The target was the Type ISP restriction-modification enzyme LLaBIII C-terminal specificity domain-containing protein, from bacteria.

Target sequence: MLHSPSYREKYKEFLKIDFPRVPYPTIETFWQLVELGSQLRQIHLLESPVVTEYITSYPVDGDNIVDKPTYKGGKVYINKEQYFDNVPEVAWNFYIGSYQPAQKWLKDRKGRELGFEDILHYQKIIVALTETDRLMREIDKIEF

Starting binder sequence: MKKKFNKKFKKVLKKLVKENSGLGLVDEIDYDDETLEWFYKKNPYIRKLMLKEYIKNPEKFKKQ

This is the structural model for those sequences.
Amino acid sequence: MLHSPSYREKYKEFLKIDFPRVPYPTIETFWQLVELGSQLRQIHLLESPVVTEYITSYPVDGDNIVDKPTYKGGKVYINKEQYFDNVPEVAWNFYIGSYQPAQKWLKDRKGRELGFEDILHYQKIIVALTETDRLMREIDKIEF
Amino acid sequence: MKKKFNKKFKKVLKKLVKENSGLGLVDEIDYDDETLEWFYKKNPYIRKLMLKEYIKNPEKFKKQ
């Protein structure tokens, strides 16, 4: 029984622990937020079926070697000729803590040839970041 | 200044974040305080997992 008196008391005790500043909702609202958080987890682990509903394309054949990743007009160029198309700017610029995953993932692969699985993985990352932004906006609406 | 994580809290949080996140970044990301704070503040599922750990052993979390 998730709403038992003993569980409610443990929740209240947990709120008294000296944590970084975080919204502390009622226990009922907390469980509503957890459902959205479960979706975030599935997306961040790339386990949600949503991340395979790609919103980008990779239209130009070439050597797939990463040179200097750049973003222009919805395109993420991995080199002078090849790019991922339809990349939302919000995904390209998105921060998870101190990191921008869409930029870091490519920068860490400078000088390497992207395989087929790498290309699909990057397309999953872009969906995941776009969905993360959307879900975080939904979470913000529920708790001030 | 910035409020820092309790050392015991931070150890548990880092473990949980590593186990429950992975946008293909697991081998290239340092789970520094800013990144751990992002996950704790922005992901209510991580907060649920921390609550679960508290319920299992409240005494583990009661000192700094």
């Amino acid at each position: 029984m998730l709403h038992s008196p003993s569980y409610r008391e443990k929740y209240k005790e947990f709120l008294k622990i000296d944590f970084p500043r975080v919204p502390y909702p009622t226990i009922e609202t907390f469980w509503q937020l957890v459902e959205l958080g479960s979706q975030l987890r599935q997306i961040h682990l790339l386990e949600s079926p949503v991340v395979t509903e790609y919103i980008t394309s990779y239209p130009v054949d070439g050597d797939n070697i990463v040179d200097k990743p750049t973003y222009k007009g919805g395109k993420v160029y991995i080199n002078k000729e090849q790019y991922f198309d339809n990349v939302p700017e919000v995904a390209w610029n998105f921060y998870i803590g101190s990191y921008q995953p869409a930029q870091k993932w490519l920068k860490d692969r400078k000088g390497r040839e992207l395989g087929f699985e790498d290309i699909l993985h990057y397309q999953k990352i872009i969906v995941a970041l776009t969905e993360t932004d959307r879900l975080m906006r939904e979470i913000d609406k529920i708790e001030f | 200044m910035k409020k820092k994580f309790n050392k015991k809290f931070k150890k548990v949080l880092k473990k949980l974040v590593k186990e429950n996140s992975g946008l293909g970044l697991v081998d290239e990301i340092d789970y520094d305080d800013e990144t751990l704070e992002w996950f704790y503040k922005k992901n209510p599922y991580i907060r649920k997992l921390m609550l679960k750990e508290y319920i299992k052993n409240p005494e583990k979390f009661k000192k700094q």

All structures and binding outcomes described here were predicted from models of the binder with its target, and none was measured.

## Mutant 1: positions 28 and 30

With glutamate 28 to phenylalanine and aspartate 30 to arginine, the binder was predicted to hold the target far less firmly than the parent sequence, initially the starting design. In this binder loop, Glu28 had grazed target Lys104 and Asp30 had made a backbone hydrogen bond to target Tyr99. The mutant could not be placed reliably, so its contacts offered no explanation.

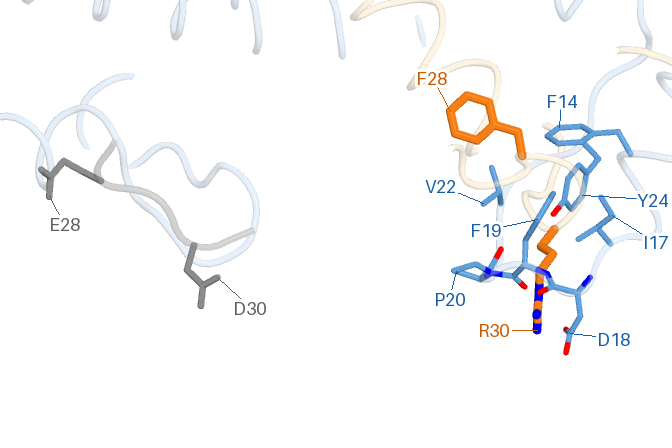
Glutamate 28 to phenylalanine and aspartate 30 to arginine, overlaid on the parent pose with target Phe19 and Pro20 in view; old side chains are gray, new ones orange and target residues blue. Here and below, any dashes link polar atoms that lie close in one sampled model; the text follows the consensus of the predictions, so the two can differ.

## Mutant 2: positions 42 and 52

The predicted affinity of the lysine 42 to arginine, lysine 52 to glutamate mutant came out ahead of the parent's. In the binder's second helix, Arg42 kept lysine's packing against target Met136 and added a salt bridge to target Asp140. Position 52 made no lasting contact either way. The salt bridge was the likelier cause, though it was not tested alone. This mutant became the parent sequence.

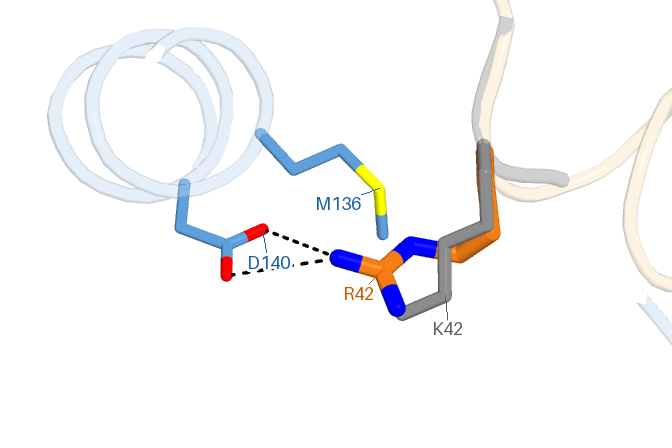
Lysine 42 to arginine, with target Met136 and Asp140.

## Mutant 3: positions 9 and 47

Following phenylalanine 9 to leucine and arginine 47 to proline, the target was expected to be bound far worse. Binder Phe9, in the first helix, had rested on target Phe14 and Phe19, while Arg47, in the third, had lain against target Val22 and paired with Glu143. No dependable pose emerged. Proline cannot form that salt bridge and may also have distorted the helix.

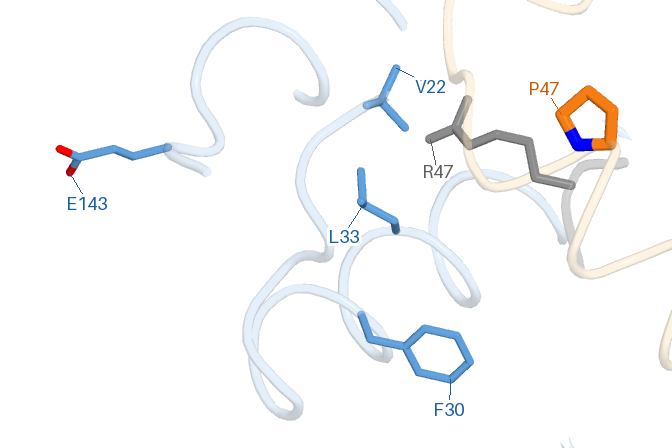
Arginine 47 to proline, with target Val22 and Glu143.

## Mutant 4: positions 3 and 45

The model indicated that lysine 3 to histidine and tyrosine 45 to threonine greatly weakened the interface. Binder position 3 traded a salt bridge with target Asp18 for packing on Phe19 and Pro20. Binder Tyr45 had covered target Gly37, Ser38 and Arg41; threonine hydrogen-bonded to the backbone there but no longer reached the arginine. The new bonds may have been poor compensation for a broad ring and a charge pair.

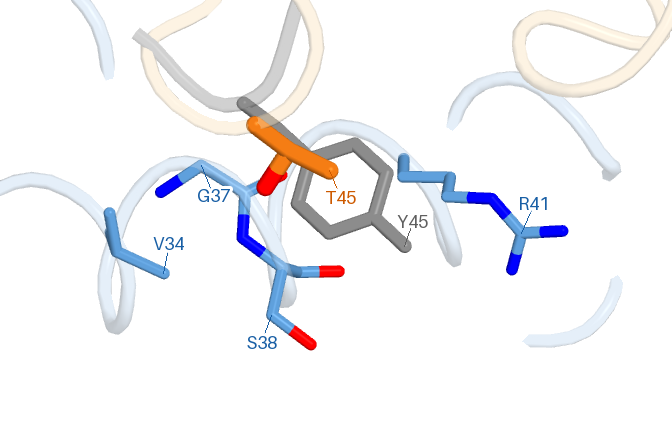
Tyrosine 45 to threonine, with target Gly37, Ser38 and Arg41.

## Mutant 5: positions 44 and 51

With proline 44 to isoleucine and leucine 51 to arginine, both in the third helix, the modelled binder held the target much less firmly. Isoleucine gave up proline's contact with target Ile139 and gained Phe30 and Val34. Binder Leu51 had nestled among target Tyr7, Tyr11, Phe14 and Phe30; arginine lost Tyr7 and Phe30 while reaching Tyr24. A charge probably suited this aromatic patch poorly, and the binder's salt bridge to target Glu143 also disappeared.

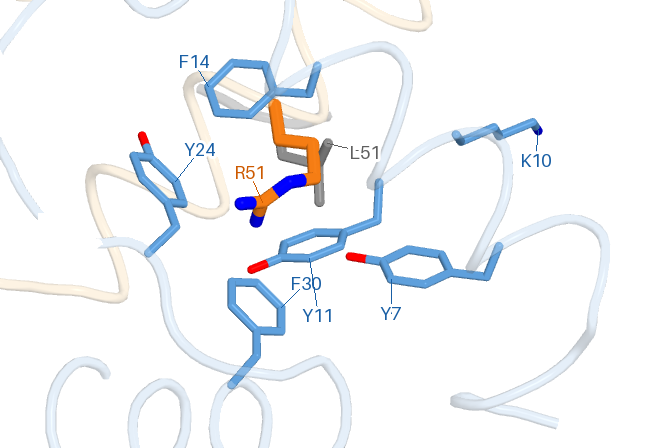
Leucine 51 to arginine, with target Tyr7, Tyr11, Phe14, Tyr24 and Phe30.

## Mutant 6: positions 28, 29 and 40

For glutamate 28 to arginine, isoleucine 29 to leucine and tyrosine 40 to leucine, computed affinity fell far behind the parent's. Binder position 28 remained peripheral, but position 29 lost its packing against target Tyr99. In the second helix, Tyr40 had spanned target Phe19 and Val22, whereas the smaller leucine reached only Val22. Either loss of packing could have mattered.

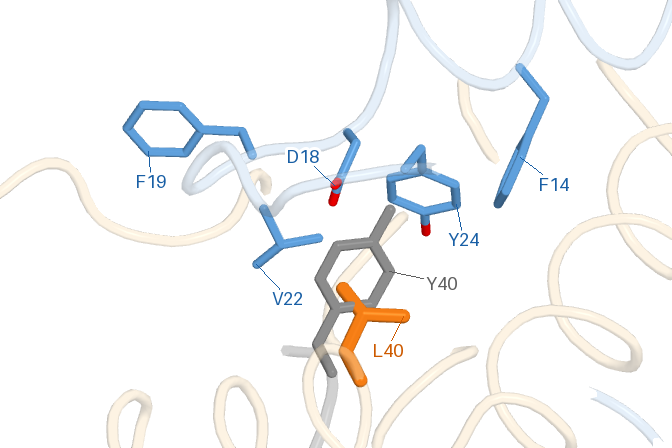
Tyrosine 40 to leucine, with target Phe19 and Val22.

## Mutant 7: positions 30, 32 and 40

After aspartate 30 to serine, aspartate 32 to glutamate and tyrosine 40 to arginine, the target was predicted to be bound much worse. Binder Asp30 had no persistent contact in this parent, but Asp32 had hydrogen-bonded to target Ser98 and Tyr40 had covered target Phe19 and Val22. The mutant's placement was uncertain. A longer acid might have misaligned the hydrogen bond, or arginine might have suited the nonpolar surface badly.

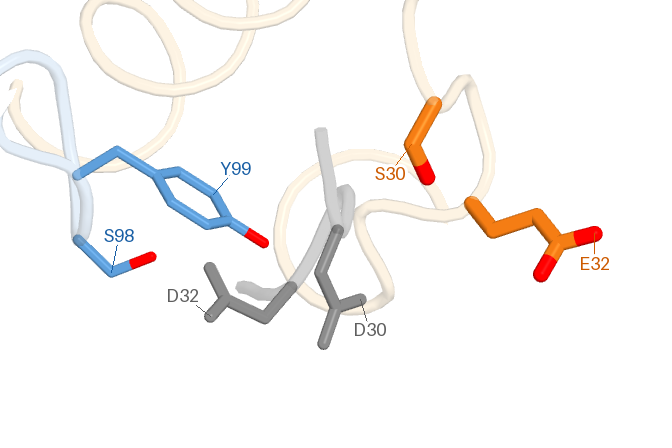
Aspartate 32 to glutamate and aspartate 30 to serine, overlaid on the parent pose, with target Ser98 and Tyr99.

## Mutant 8: positions 27 and 48

In the model, aspartate 27 to glutamate and lysine 48 to aspartate strengthened the interface. Binder Asp27 had paired with target Arg109 but lay close to the like-charged Asp108. Glutamate, one carbon longer, kept the salt bridge, avoided that close approach and added a backbone hydrogen bond to target Lys104. Binder position 48 gave up most of its packing on target Phe30, Trp31 and Val34, which suggested that this was dispensable and the gain came from the loop. This mutant became the parent sequence.

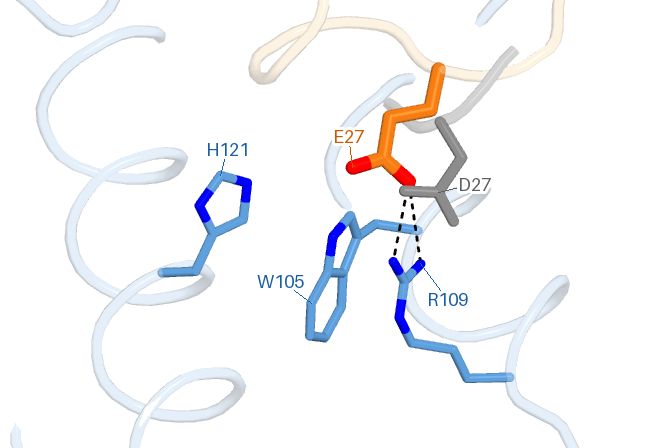
Aspartate 27 to glutamate, with target Trp105, Arg109 and His121.

## Mutant 9: positions 6 and 34

With asparagine 6 to tyrosine and glutamate 34 to leucine, the binder was expected to grip the target far less firmly. Binder Asn6 had made a backbone hydrogen bond to target Asp18, and Glu34 had rested on target Gly97 and Ser98. Both substitutions put greasier side chains at polar sites, but without a trustworthy pose the cause remained open.

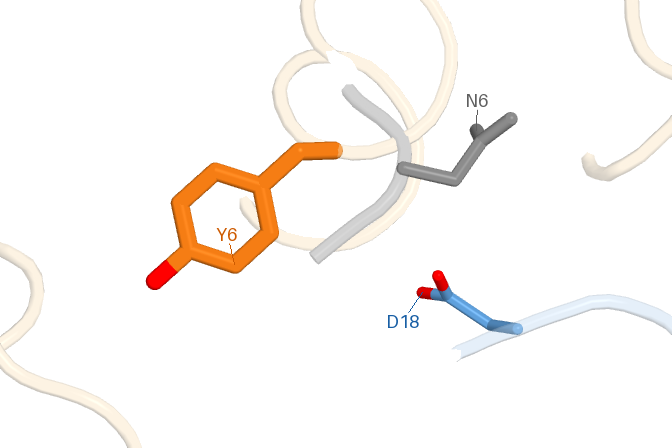
Asparagine 6 to tyrosine, overlaid on the parent pose, with target Asp18.

## Mutant 10: positions 21, 23 and 41

The mutant combining serine 21 to leucine, leucine 23 to lysine and lysine 41 to arginine came out ahead in predicted affinity. Binder Ser21 had only brushed the target; leucine packed against target Arg41, His44 and Leu45. Binder position 23, previously disengaged, now touched target Leu45, and both positions made backbone hydrogen bonds to target His44. Binder Arg41 kept its packing on target Pro20 and added a hydrogen bond to the backbone of target Arg21.

Nearby, binder Leu25 gained a backbone bond to target His44 and contact with Leu46. The whole segment seemed better seated, although no single substitution could be credited. This mutant became the parent sequence.

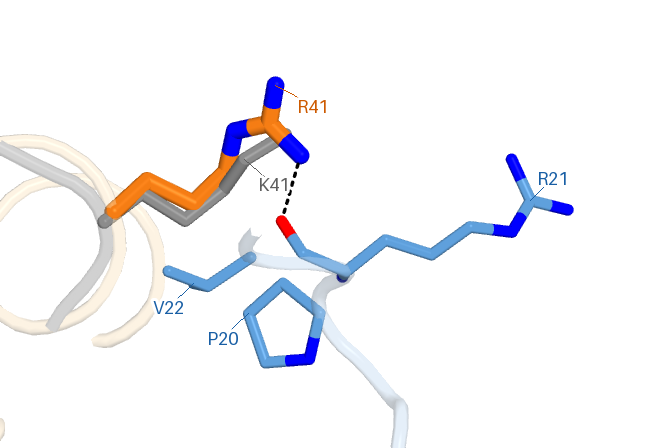
Lysine 41 to arginine, with target Pro20, Arg21 and Val22.

## Mutant 11: positions 25 and 35

Following leucine 25 to serine and threonine 35 to glutamine, predicted binding was far worse. Binder Leu25 had filled a largely hydrophobic pocket formed by target His44, Leu46, Ile96, Ile125, Ala128 and Leu129. Binder Thr35 had hydrogen-bonded to target Ser98, including its backbone. No reliable complex emerged; serine was presumably too small and polar for the pocket, and glutamine may have overshot Ser98.

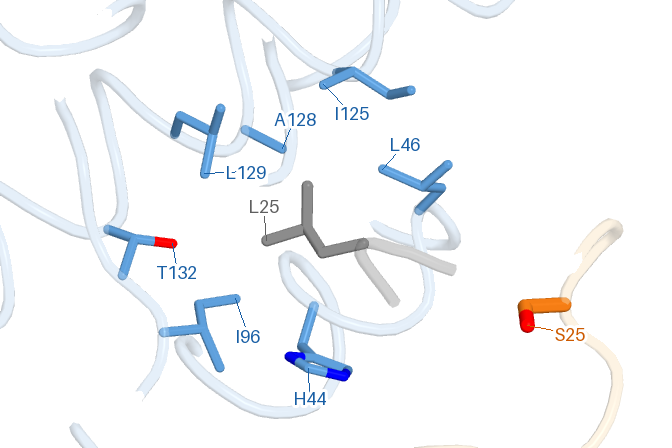
Leucine 25 to serine, overlaid on the parent pose, with target His44, Leu46, Ile96, Ile125 and Leu129.

## Mutant 12: positions 30 and 61

According to the model, aspartate 30 to threonine and phenylalanine 61 to aspartate weakened the interface severely. Binder position 30 lost its backbone hydrogen bond to target Tyr99. Near the binder's end, Phe61 had covered target Phe14 and Ile17, while aspartate made no stable contact. A small charged group was probably a poor replacement on that hydrophobic surface.

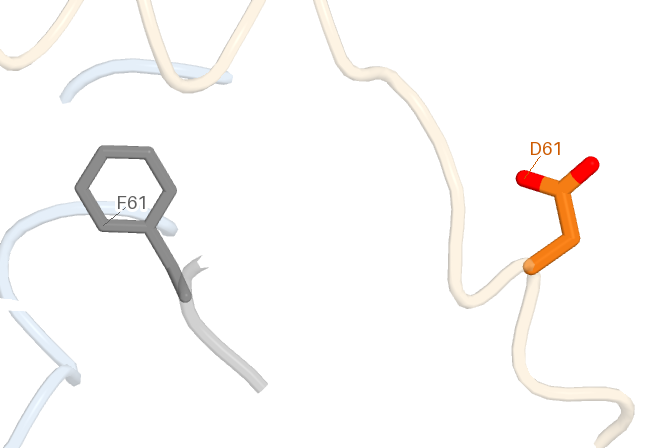
Phenylalanine 61 to aspartate, with the parent overlaid on the new pose and no target residue near enough to draw.

## Mutant 13: positions 40 and 51

With tyrosine 40 to proline and leucine 51 to methionine, the binder's predicted hold was much looser. Binder Tyr40 had contacted target Phe14, Pro20 and Val22, but proline touched only Phe19. Methionine kept leucine's partners, target Tyr7, Tyr11 and Phe14. Suspicion therefore fell on position 40, where a third different replacement had accompanied a large predicted loss.

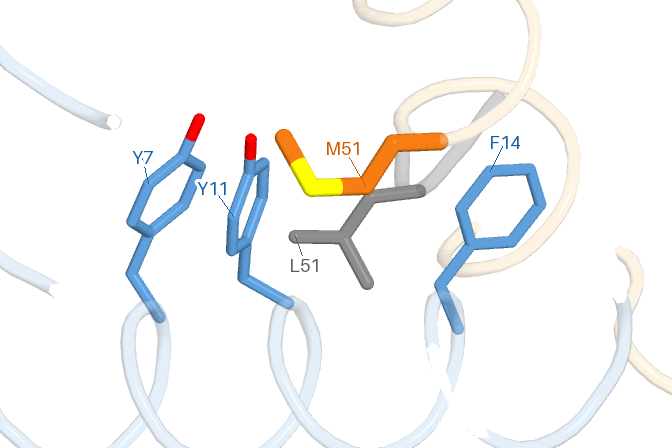
Leucine 51 to methionine, with the parent overlaid on the new pose, beside target Tyr7, Tyr11 and Phe14.

## Mutant 14: positions 24, 27 and 41

With glycine 24 to proline, glutamate 27 to aspartate and arginine 41 to isoleucine, computed affinity came out far behind. Binder Pro24 engaged target Leu45 and His121, which glycine had only skimmed. However, Asp27 lost the backbone bond to target Lys104, and Ile41 lost both target Pro20 and the bond to target Arg21. Binder Leu21 also lost its bond to target His44, perhaps because proline constrained the loop.

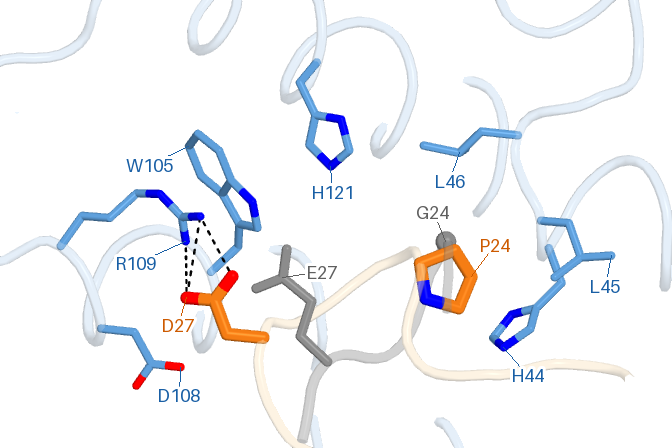
Glycine 24 to proline and glutamate 27 to aspartate, with target His44, Leu45, Asp108, Arg109 and His121.

## Mutant 15: positions 28, 39 and 47

After glutamate 28 to tryptophan, phenylalanine 39 to glutamine and arginine 47 to isoleucine, the target was expected to be bound far more weakly. Binder Glu28 had been marginal, but Phe39 had lain against target His44 and Ile96, and Arg47 had paired with target Glu143. The pose was unresolved, though removing both an aromatic contact and a salt bridge offered a plausible reason.

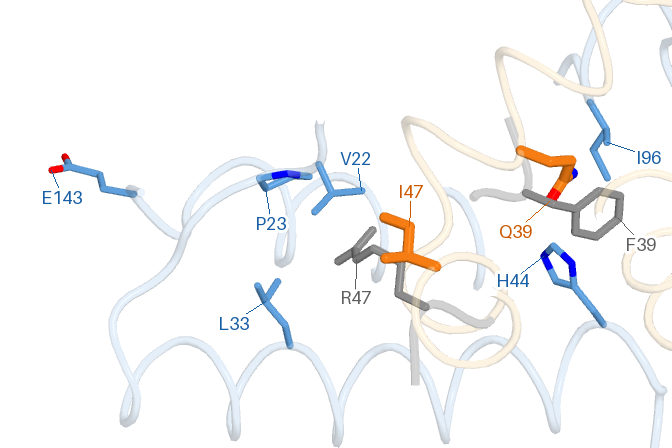
Arginine 47 to isoleucine and phenylalanine 39 to glutamine, with target Val22, His44, Ile96 and Glu143.

## Mutant 16: positions 25 and 34

The model suggested that leucine 25 to methionine and glutamate 34 to arginine left the interface about as strong as before. Binder Met25 stayed in the pocket and kept the backbone bond to target His44, exchanging Leu46 and Ile125 for Thr132. Binder Arg34 still rested on target Gly97 and Ser98 despite the charge reversal. Binder Glu27 lost both its salt bridge to target Arg109 and its close approach to Asp108. The parent sequence was retained.

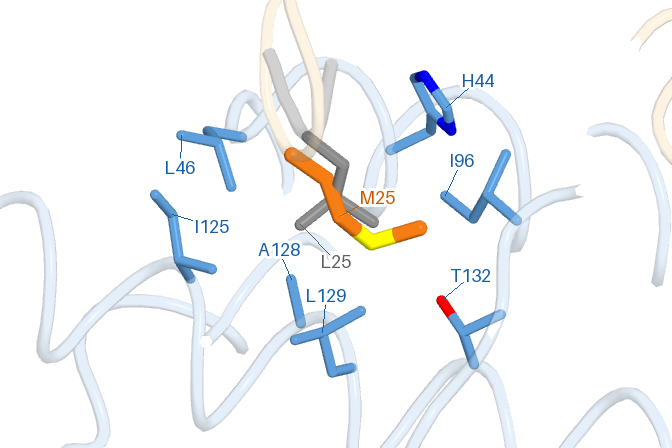
Leucine 25 to methionine, with target His44, Ile96, Ala128, Leu129 and Thr132.

## Mutant 17: positions 25 and 34 again

With leucine 25 to arginine and glutamate 34 to glutamine, the binder was predicted to hold the target far less firmly. Binder Gln34 preserved the contacts with target Gly97 and Ser98. Arg25, however, left the pocket's Ile96, Ile125, Ala128 and Leu129 and lay against target Leu45 and Leu46, while binder Leu21 lost hold of target His44. Set beside serine and methionine, this suggested that the pocket required a sizeable nonpolar side chain.

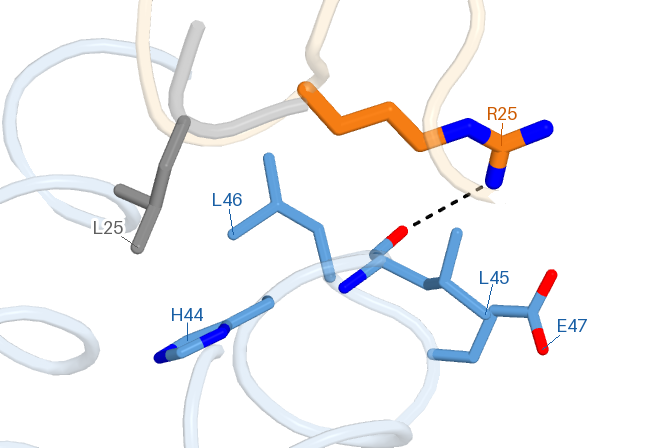
Leucine 25 to arginine, with the parent overlaid on the new pose, beside target His44, Leu45 and Leu46.

## Mutant 18: positions 21 and 27

The predicted affinity of the leucine 21 to phenylalanine, glutamate 27 to aspartate mutant came out behind the parent's. Binder Phe21 kept target Arg41 and His44 but lost Leu45. Binder Asp27 kept its backbone bond to target Lys104 and was clear of Asp108, but no longer paired with Arg109. Glutamate had fared better in every comparison at this position, though always alongside other substitutions.

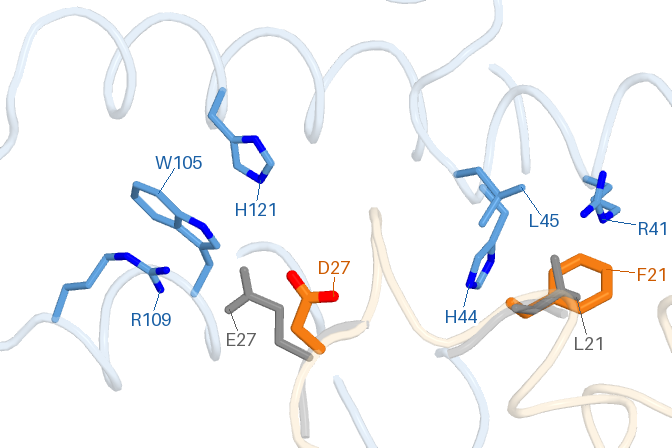
Leucine 21 to phenylalanine and glutamate 27 to aspartate, with target Arg41, His44, Leu45 and Arg109.

## Mutant 19: positions 23, 29 and 47

Following lysine 23 to glutamate, isoleucine 29 to glutamate and arginine 47 to glutamine, modelled binding was much worse. Binder position 23 lost its backbone bond to target His44, and position 29 lost its packing against target Tyr99 and Lys104. Binder Gln47 still touched target Val22 but could not form the salt bridge to Glu143. A new one, between binder Asp30 and target Lys104, apparently did not compensate.

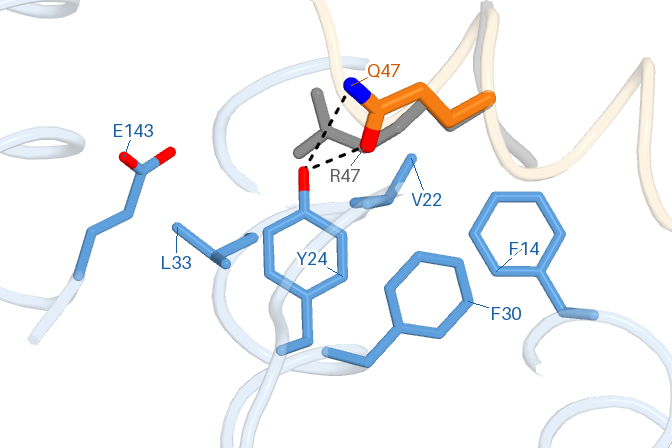
Arginine 47 to glutamine, with target Val22 and Glu143.

## What the predictions favored

The best design was mutant 10, which also carried the substitutions of mutants 2 and 8. It had a confidently modelled interface and was predicted to bind far better than the starting design.

Final binder sequence: MKKKFNKKFKKVLKKLVKENLGKGLVEEIDYDDETLEWFYRRNPYIRDLMLEEYIKNPEKFKKQ

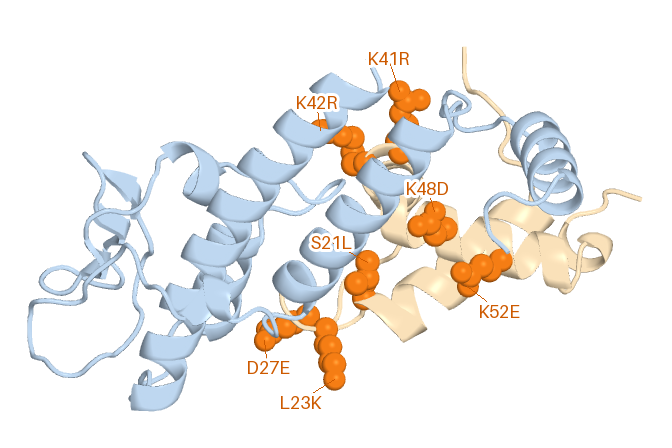
The final complex, with the target pale blue, the binder pale orange and side chains that differ from the start shown as orange spheres.

Every mutant combined substitutions, so preferences at single positions remained inferences. The predictions favored leucine or methionine at binder position 25, filling the pocket around target Ile96 and Leu129, with binder Leu21 and Lys23 seated against target His44 and Leu45. They also favored keeping the binder's Phe9, Tyr40, Leu51 and Phe61 on the surface around target Phe14, its Phe39 on target Ile96 and its Tyr45 over target Gly37. Binder Trp38 and Tyr54 made extensive contacts but were never varied.

Among polar contacts, the predictions favored long charged side chains: binder Glu27 by target Arg109, Arg42 by target Asp140, Arg47 by target Glu143, and Arg41 reaching the backbone of target Arg21. Short polar residues at binder positions 30, 32 and 35 held target Ser98 and Tyr99. The changes to avoid, on these predictions, were small or charged side chains at the hydrophobic sites, prolines introduced into the binder's helices, and the loss of arginine at position 47.